# Shaping a minibinder against a barstar family protein

The target is a barstar family protein from Burkholderiales, possibly one domain of a longer chain. The site is a helical surface with exposed aromatic rings, bordered by polar side chains and a neighbouring strand.

Target sequence: MNSINAQTFKEAFLQGGLQTLPSWNESIQNTIFFAAAELDFWRISIDCKGASTKAGVLTRIADTLQFPDYFGMNLDALHDCLTDQLLDSGKKGAVIILKGLRENESGPESATIKAMNRALLGVFEDAVDFLADRKFKLTVLH

Starting binder, 65 residues: SIEELIEQFEKLLEAASKQLGGNKEFVEEAKNKYEKFVKDGPSEETLSKLMSELIDFYDKVRAKQ

A model of the two together, with the target as the first chain:
């Protein structure tokens, strides 16, 4: 058990849940891509860098996942649209990568961004549980 | 070994192309980057960078679907 590799990521993805994203680099991106592809899981990379408002982060998520036009731009609506899109995918699982989300906390308005991110991650935690009950494995890397 | 890494790269290319339905833009970019990688002297470090760049390009192509 002496290296981080695709097998380690595959085991994590089969378990599901929220995990902190390791230091982002080419090797980590490549390894996650391979691991998700081997499981036939939907890999979804969302660029959250510089998204300092709730509307900004929700827009990045909605655009990446192609939420319908009636998406209400709030956290309750996020849960519904997220789980609907994932269950409609035809896959048995997904890996969502929230790039830059935690790093945004080191900039201006840190306390406000931390509170926003905590609330957002709470929605993803609820979505993980909801999807697990429906035999869909969701992993969120943040 | 470099040969093993090239084999893994080819497997990833095949998987990505299948998911994109044989997208010509992705295939052409992948061919260009692979040819440059071979010409410029392949190494584990440059292969890793090449793969990561192709994954970023994959995401851009997929977003257009």
């Amino acid at each position: 058990m002496n290296s981080i590799n695709a097998q380690t990521f595959k085991e994590a993805f089969l378990q599901g849940g929220l995990q902190t994203l390791p230091s982002w680099n080419e090797s980590i991106q490549n390894t996650i891509f391979f691991a998700a592809a081997e499981l036939d899981f939907w890999r979804i990379s969302i660029d959250c860098k510089g998204a300092s408002t709730k509307a900004g982060v929700l827009t990045r998520i909605a655009d990446t996942l192609q939420f319908p036009d009636y998406f209400g731009m709030n956290l309750d609506a996020l849960h519904d649209c997220l789980t609907d899109q994932l269950l409609d995918s035809g896959k048995k699982g997904a890996v969502i990568i929230l790039k830059g989300l935690r790093e945004n906390e080191s900039g201006p308005e840190s306390a406000t961004i931390k509170a926003m991110n905590r609330a957002l991650l709470g929605v993803f935690e609820d979505a993980v549980d909801f999807l697990a009950d429906r035999k869909f494995k969701l992993t969120v890397l943040h | 070994s470099i040969e093993e890494l090239i084999e893994q790269f080819e497997k990833l290319l095949e998987a990505a192309s299948k998911q994109l339905g044989g997208n010509k833009e992705f295939v052409e970019e992948a061919k260009n980057k692979y040819e440059k990688f071979v010409k410029d002297g392949p190494s584990e470090e440059t292969l890793s960078k090449l793969m990561s760049e192709l994954i970023d390009f994959y995401d851009k192509v997929r977003a257009k679907q």

At the start, binder helix 1 leans on the target's F33 and F34. Helix 3 runs along the target's E26, Q29, N30 and F33, and its D59 forms a salt bridge with target R43. Each mutant makes one substitution in the running best and is compared with it. Nothing here was measured in a lab: every structure and every effect comes from computation.

## Helix 3 along the target surface

Q: What does Y58R do in the binder's helix 3?

A: It is predicted to weaken binding sharply. Y58 rests against target F33, while the arginine mutant cannot be placed reliably on the target. A charged side chain is probably a poor cover for an exposed phenyl ring.

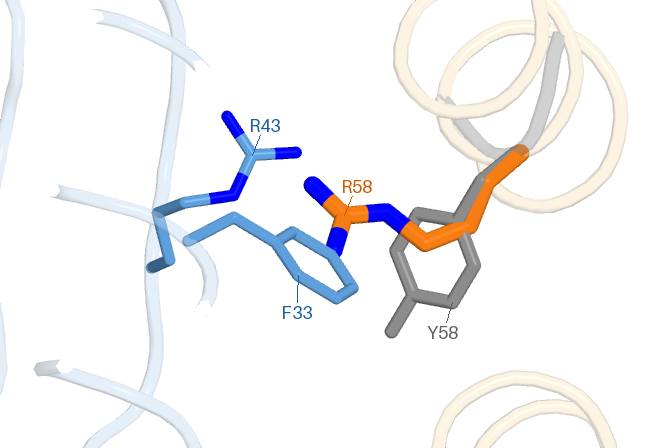
Y58R laid onto the earlier design's pose, with the old side chain gray, the new one orange and target F33 and R43 blue. Only one of the repeated predictions is pictured each time, with dashes for its possible hydrogen bonds; the description keeps to bonds found in a majority of the models.

Q: How does I55Y fare, one turn earlier?

A: Predicted affinity falls steeply. I55 nestles among target Q29, N30 and F33, and with tyrosine there is no trustworthy model of the complex. The long, flat ring may not match the space that isoleucine fills.

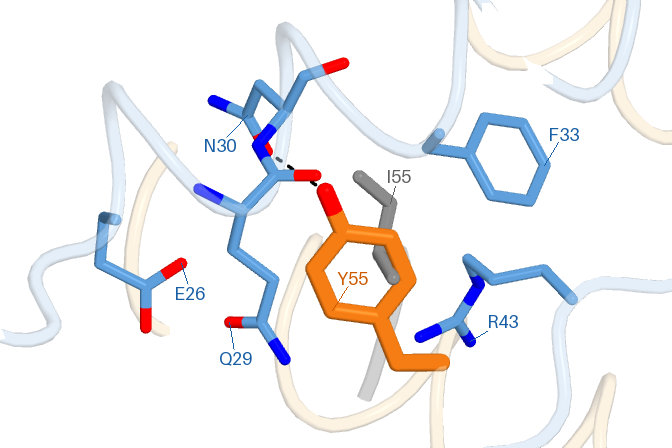
I55Y with target E26, Q29, N30, F33 and R43.

Q: What about R62E, near the end of the helix?

A: The modelled interaction gets stronger. R62 only grazes target W42, whereas glutamate forms a hydrogen bond with it. Reversing the charge may also suit the neighbourhood of target R43. E62 joins the running best.

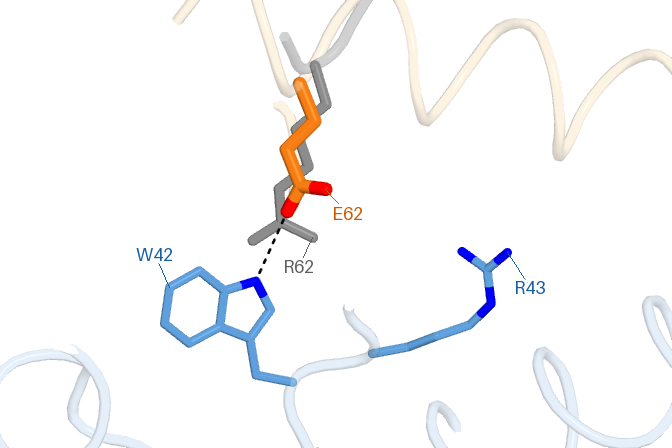
R62E beside target W42 and R43.

Q: What happens with I55L?

A: Binding is predicted to weaken greatly. The packing against target Q29, N30 and F33 gives way to an uncertain pose. Leucine has the same atoms as isoleucine but branches farther from the backbone, which suggests that shape matters here.

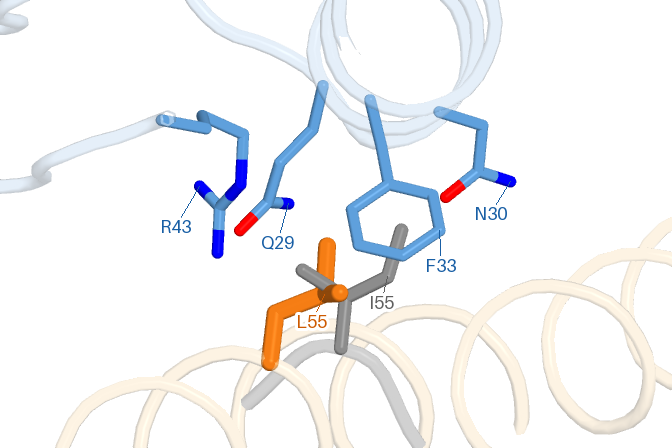
I55L among target Q29, N30, F33 and R43.

Q: What does K49Y do near the start of helix 3?

A: Predicted affinity stays about level. Lysine lies against target E26, tyrosine hardly reaches it, and binder S48 loses a hydrogen bond to target N30. Neither contact seems essential, and K49 stays.

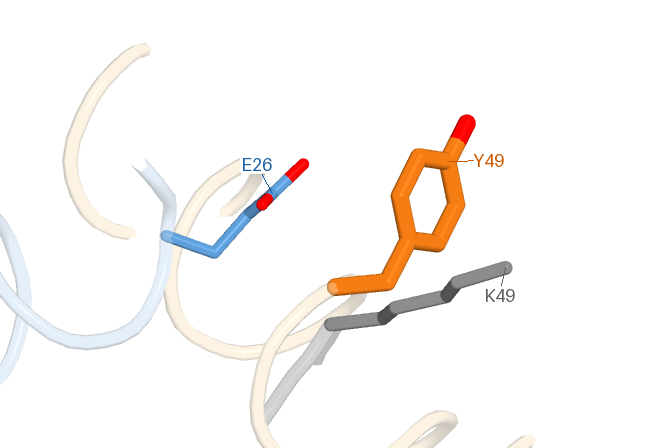
K49Y next to target E26.

Q: How does the design respond to S52N?

A: The modelled interaction gets weaker. S52 touches target E26 and bonds to Q29 and N30, partly through backbone atoms. Asparagine still bonds to both and adds a bond to the E26 backbone, but the earlier backbone bonds disappear. The smaller serine probably lets the helices sit closer.

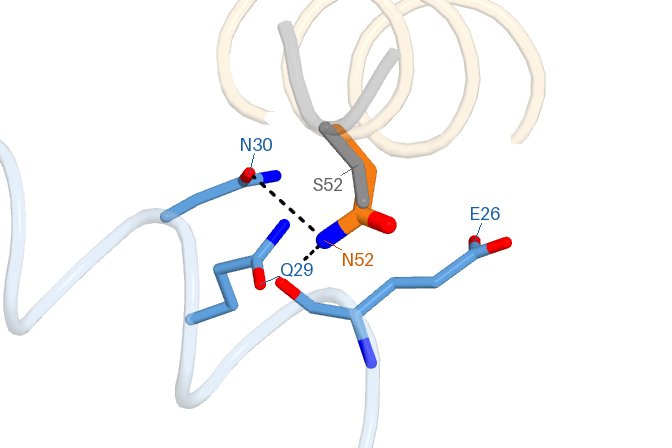
S52N with target E26, Q29 and N30.

## Helix 1 beside the aromatic patch

Q: What is the effect of Q8E in the binder's helix 1?

A: Predicted binding is essentially unchanged. Glutamine bonds to the backbone of target M1, while glutamate gives that up and just brushes F34. The bond to the chain's tip apparently counts for little, and Q8 remains.

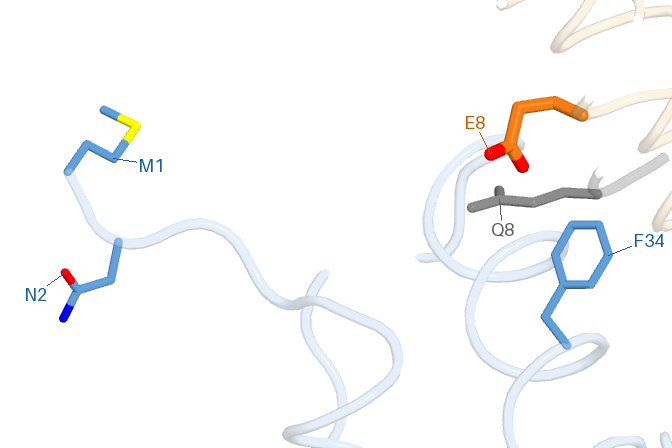
Q8E near target M1, N2 and F34.

Q: And A16Q, two turns along?

A: Predicted affinity drops a long way. Both side chains touch target F33, so the contacts alone do not explain it. A longer, polar residue may crowd a spot suited to a methyl group.

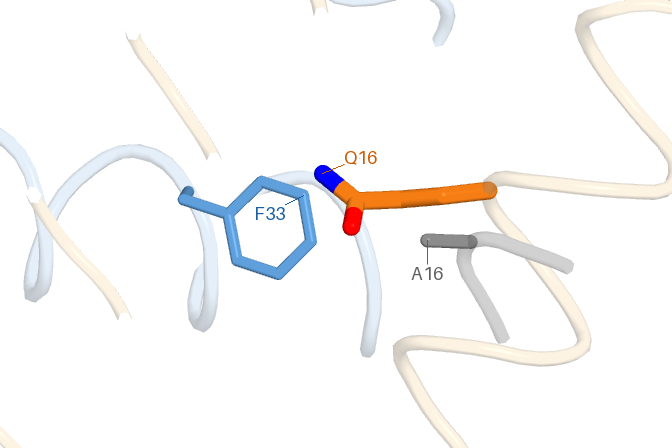
A16Q against target F33.

## Helix 3 around target N30 and F33

Q: What does S48N bring?

A: It is predicted to strengthen binding. Serine makes both a backbone and a side-chain hydrogen bond with target N30, and asparagine keeps only the backbone one. The contacts offer no clear reason for the gain. N48 is carried forward alongside E62.

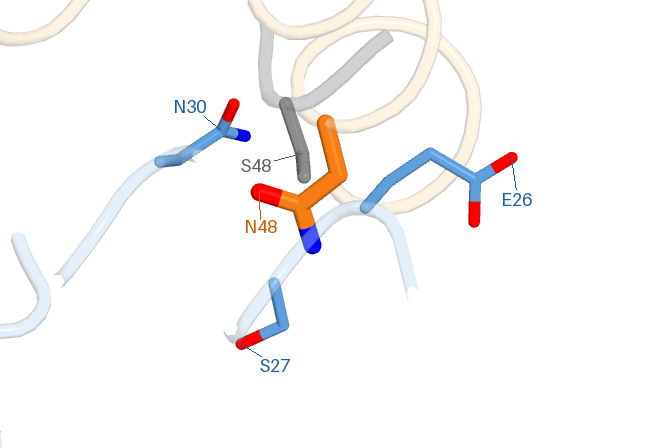
S48N with target E26, S27 and N30.

Q: How does I55F turn out?

A: The modelled interaction becomes far weaker. In place of isoleucine's fit against target Q29, N30 and F33, no dependable pose emerges. Phenylalanine lacks tyrosine's hydroxyl, so shape looks a likelier problem than polarity.

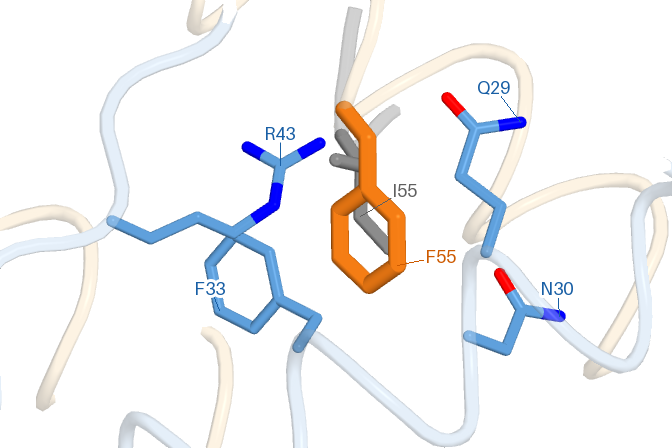
I55F among target Q29, N30, F33 and R43.

Q: What does K49R change?

A: Predicted affinity holds steady. In the current running best, lysine only skims target E26, and arginine settles against it. Even with opposite charges, this closer contact brings no evident benefit, so K49 stays.

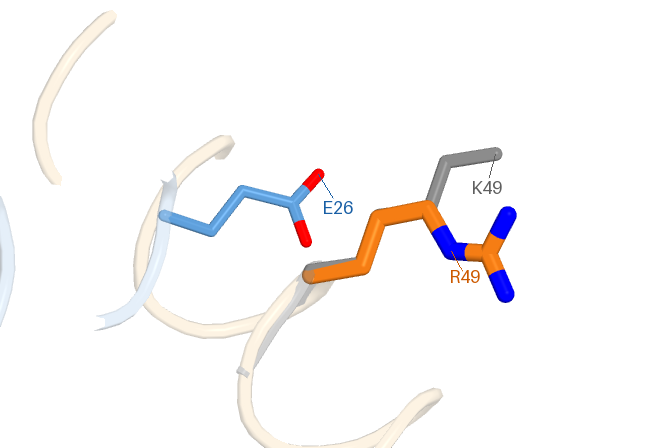
K49R next to target E26.

Q: What comes of M51I?

A: Binding is predicted to weaken. Both residues lie against target N30 and F34, and the mutant even adds contacts from binder Q8 to F34 and binder N48 to N30. Those additions do not account for a loss, but flexible methionine may fit this surface better than a branched chain.

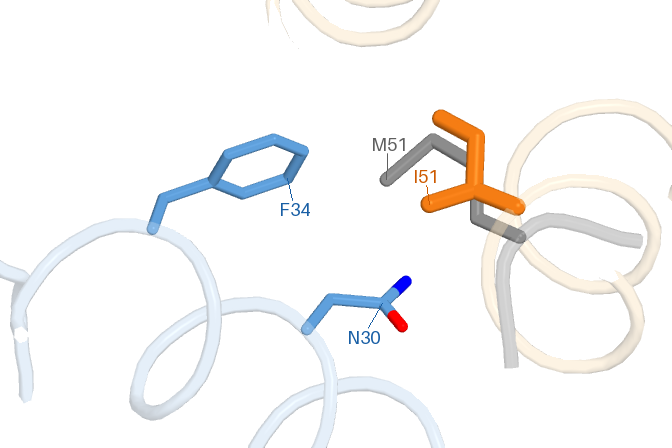
M51I beside target N30 and F34.

## Both helices at the aromatic patch

Q: How does Y58M compare?

A: The modelled interaction is about as strong as before. Methionine takes over tyrosine's contact with target F33, and binder A15 now meets that ring too. Together with Y58R, this suggests that the position needs a largely nonpolar side chain, aromatic or not. Y58 is retained.

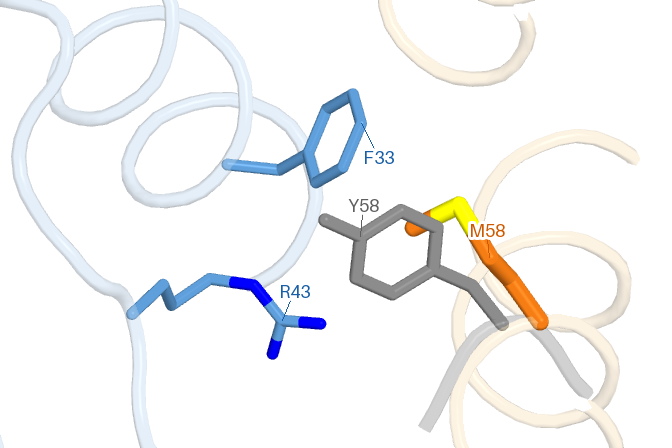
Y58M with target F33 and R43.

Q: What follows from L12Y in helix 1?

A: Predicted affinity falls heavily. Leucine spans target F33 and F34, whereas tyrosine keeps F34, leaves F33 and bonds to target E38. Binder M51 picks up target M1, but binder S52 loses its backbone bonds to Q29 and N30, and binder D56 loses its bond to Q29. The larger ring seems to unseat helix 3.

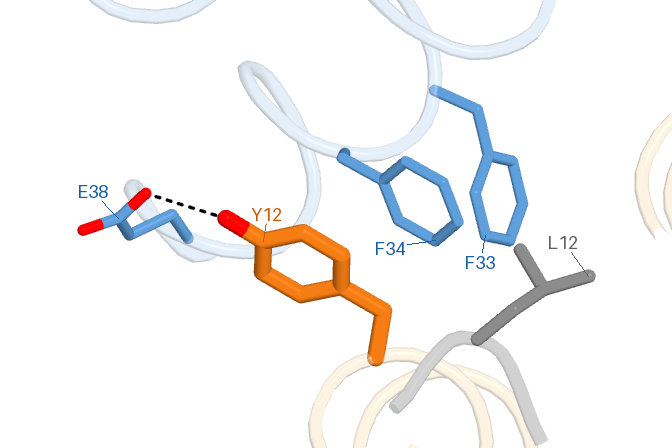
L12Y with target F33, F34 and E38.

Q: What about A15V, a turn farther on?

A: The modelled interaction gets much stronger. Alanine scarcely reaches target F33 and A37, while valine presses against F33. Binder N48 also gains contact with target S27. The two added methyl groups plausibly fill a gap beside the ring, and V15 enters the running best.

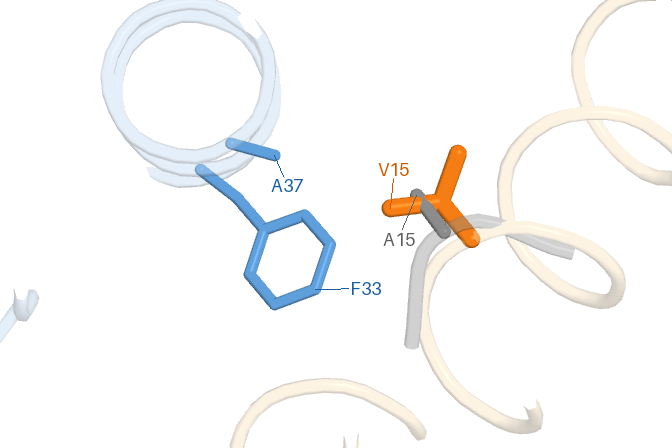
A15V near target F33 and A37.

## Along the length of helix 3

Q: What does M51G do?

A: It is predicted to weaken binding severely. Methionine covers target N30 and F34, but glycine retains only a faint touch on N30, with binder N48 now meeting target E26. Removing the side chain likely leaves a hollow, and glycine may also loosen the helix.

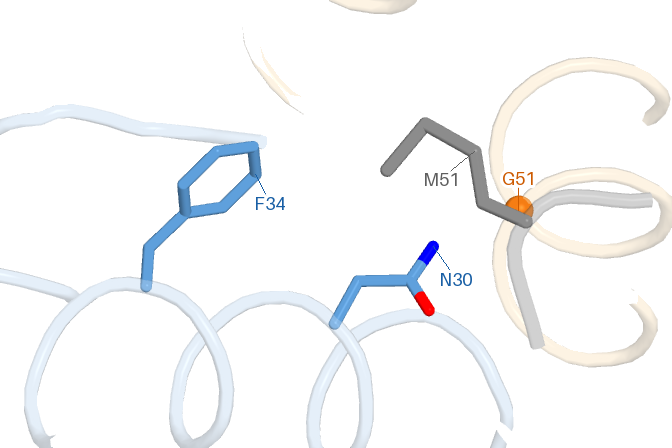
M51G beside target N30 and F34.

Q: How does A63V fare at the helix's far end?

A: Predicted affinity falls. The backbone bond to target Q66 survives, but binder A16 leaves F33 and binder N48 leaves S27. New contacts from binder Q8 to F34 and N48 to N30 do not make up for it. Valine may nudge the whole binder out of position.

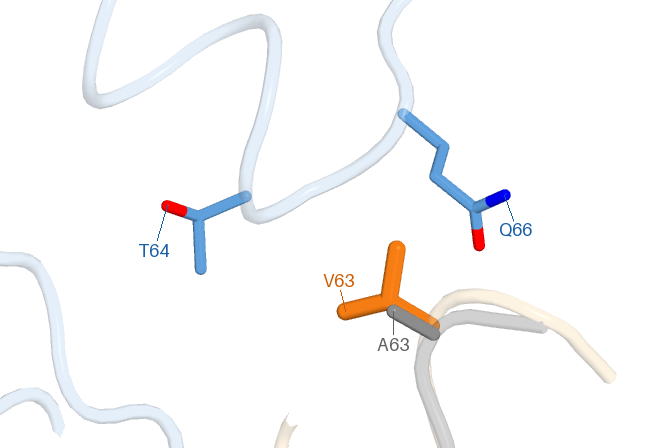
A63V near target T64 and Q66.

Q: What does I55L do with N48 and V15 now present?

A: The modelled interaction again gets far weaker. This time leucine touches the same target residues as isoleucine: Q29, N30 and F33. Binder Q19 gains contact with F33 and binder E62 regains a bond to W42, while binder A16 loses F33. The shifts hint that leucine's shape changes how the binder sits.

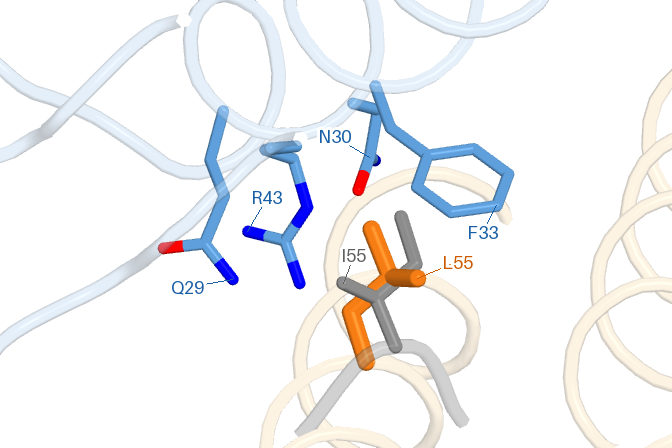
I55L with target Q29, N30, F33 and R43.

Q: And S52N in this background?

A: Binding is once more predicted to weaken. Asparagine keeps the contact with target E26 and the backbone bond to N30 but loses both bonds to Q29, while binder N48 adds a bond to N30. As before, the larger residue appears to disturb serine's close fit.

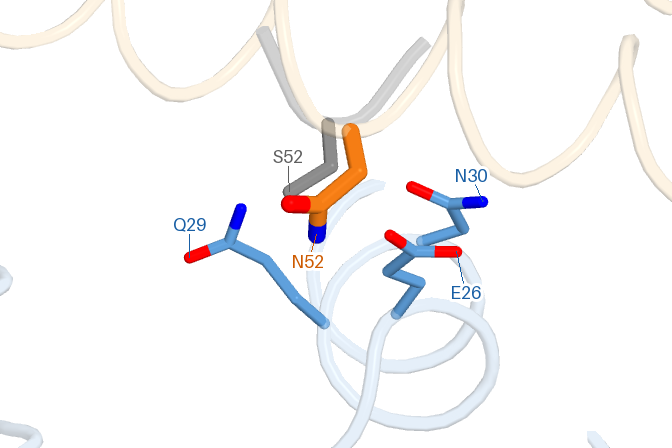
S52N among target E26, Q29 and N30.

## The assembled interface

The best design overall carries A15V, S48N and R62E. Its interface is confidently modelled, and its predicted binding is far stronger than that of the start.

Final sequence: SIEELIEQFEKLLEVASKQLGGNKEFVEEAKNKYEKFVKDGPSEETLNKLMSELIDFYDKVEAKQ

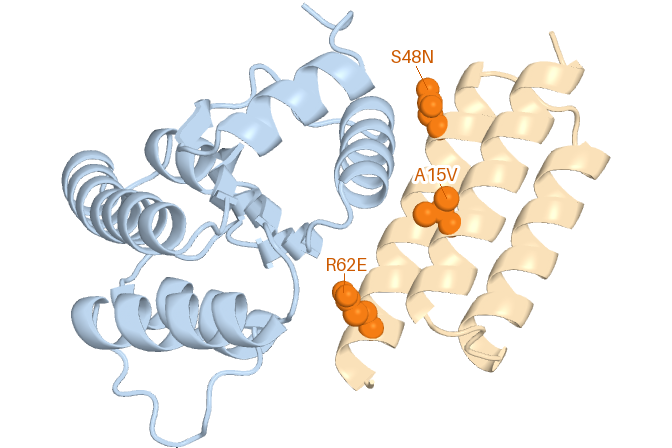
The final complex, with the target pale blue, the binder pale orange and the side chains that differ from the start as orange spheres.

The predictions favor a closely fitted nonpolar cover for target F33 and F34. On the binder, that means leucine at 12, valine at 15, a small alanine at 16, methionine at 51, and tyrosine or methionine at 58. Position 55 is especially particular, with isoleucine far ahead of leucine, phenylalanine and tyrosine.

Around target Q29 and N30, the models prefer a small serine at binder position 52 and asparagine at 48. Binder D56 bonds to Q29 and D59 pairs with R43, though neither was varied. Glutamate is favored over arginine at 62, even though its bond to target W42 is absent from the final model. Binder positions 8 and 49 tolerate the substitutions tried.

The predictions argue against extra bulk at 12, 16, 52 and 63, against arginine at 58, and against shortening or branching the side chain at 51. On this target, a snug fit appears to matter more than an extra hydrogen bond.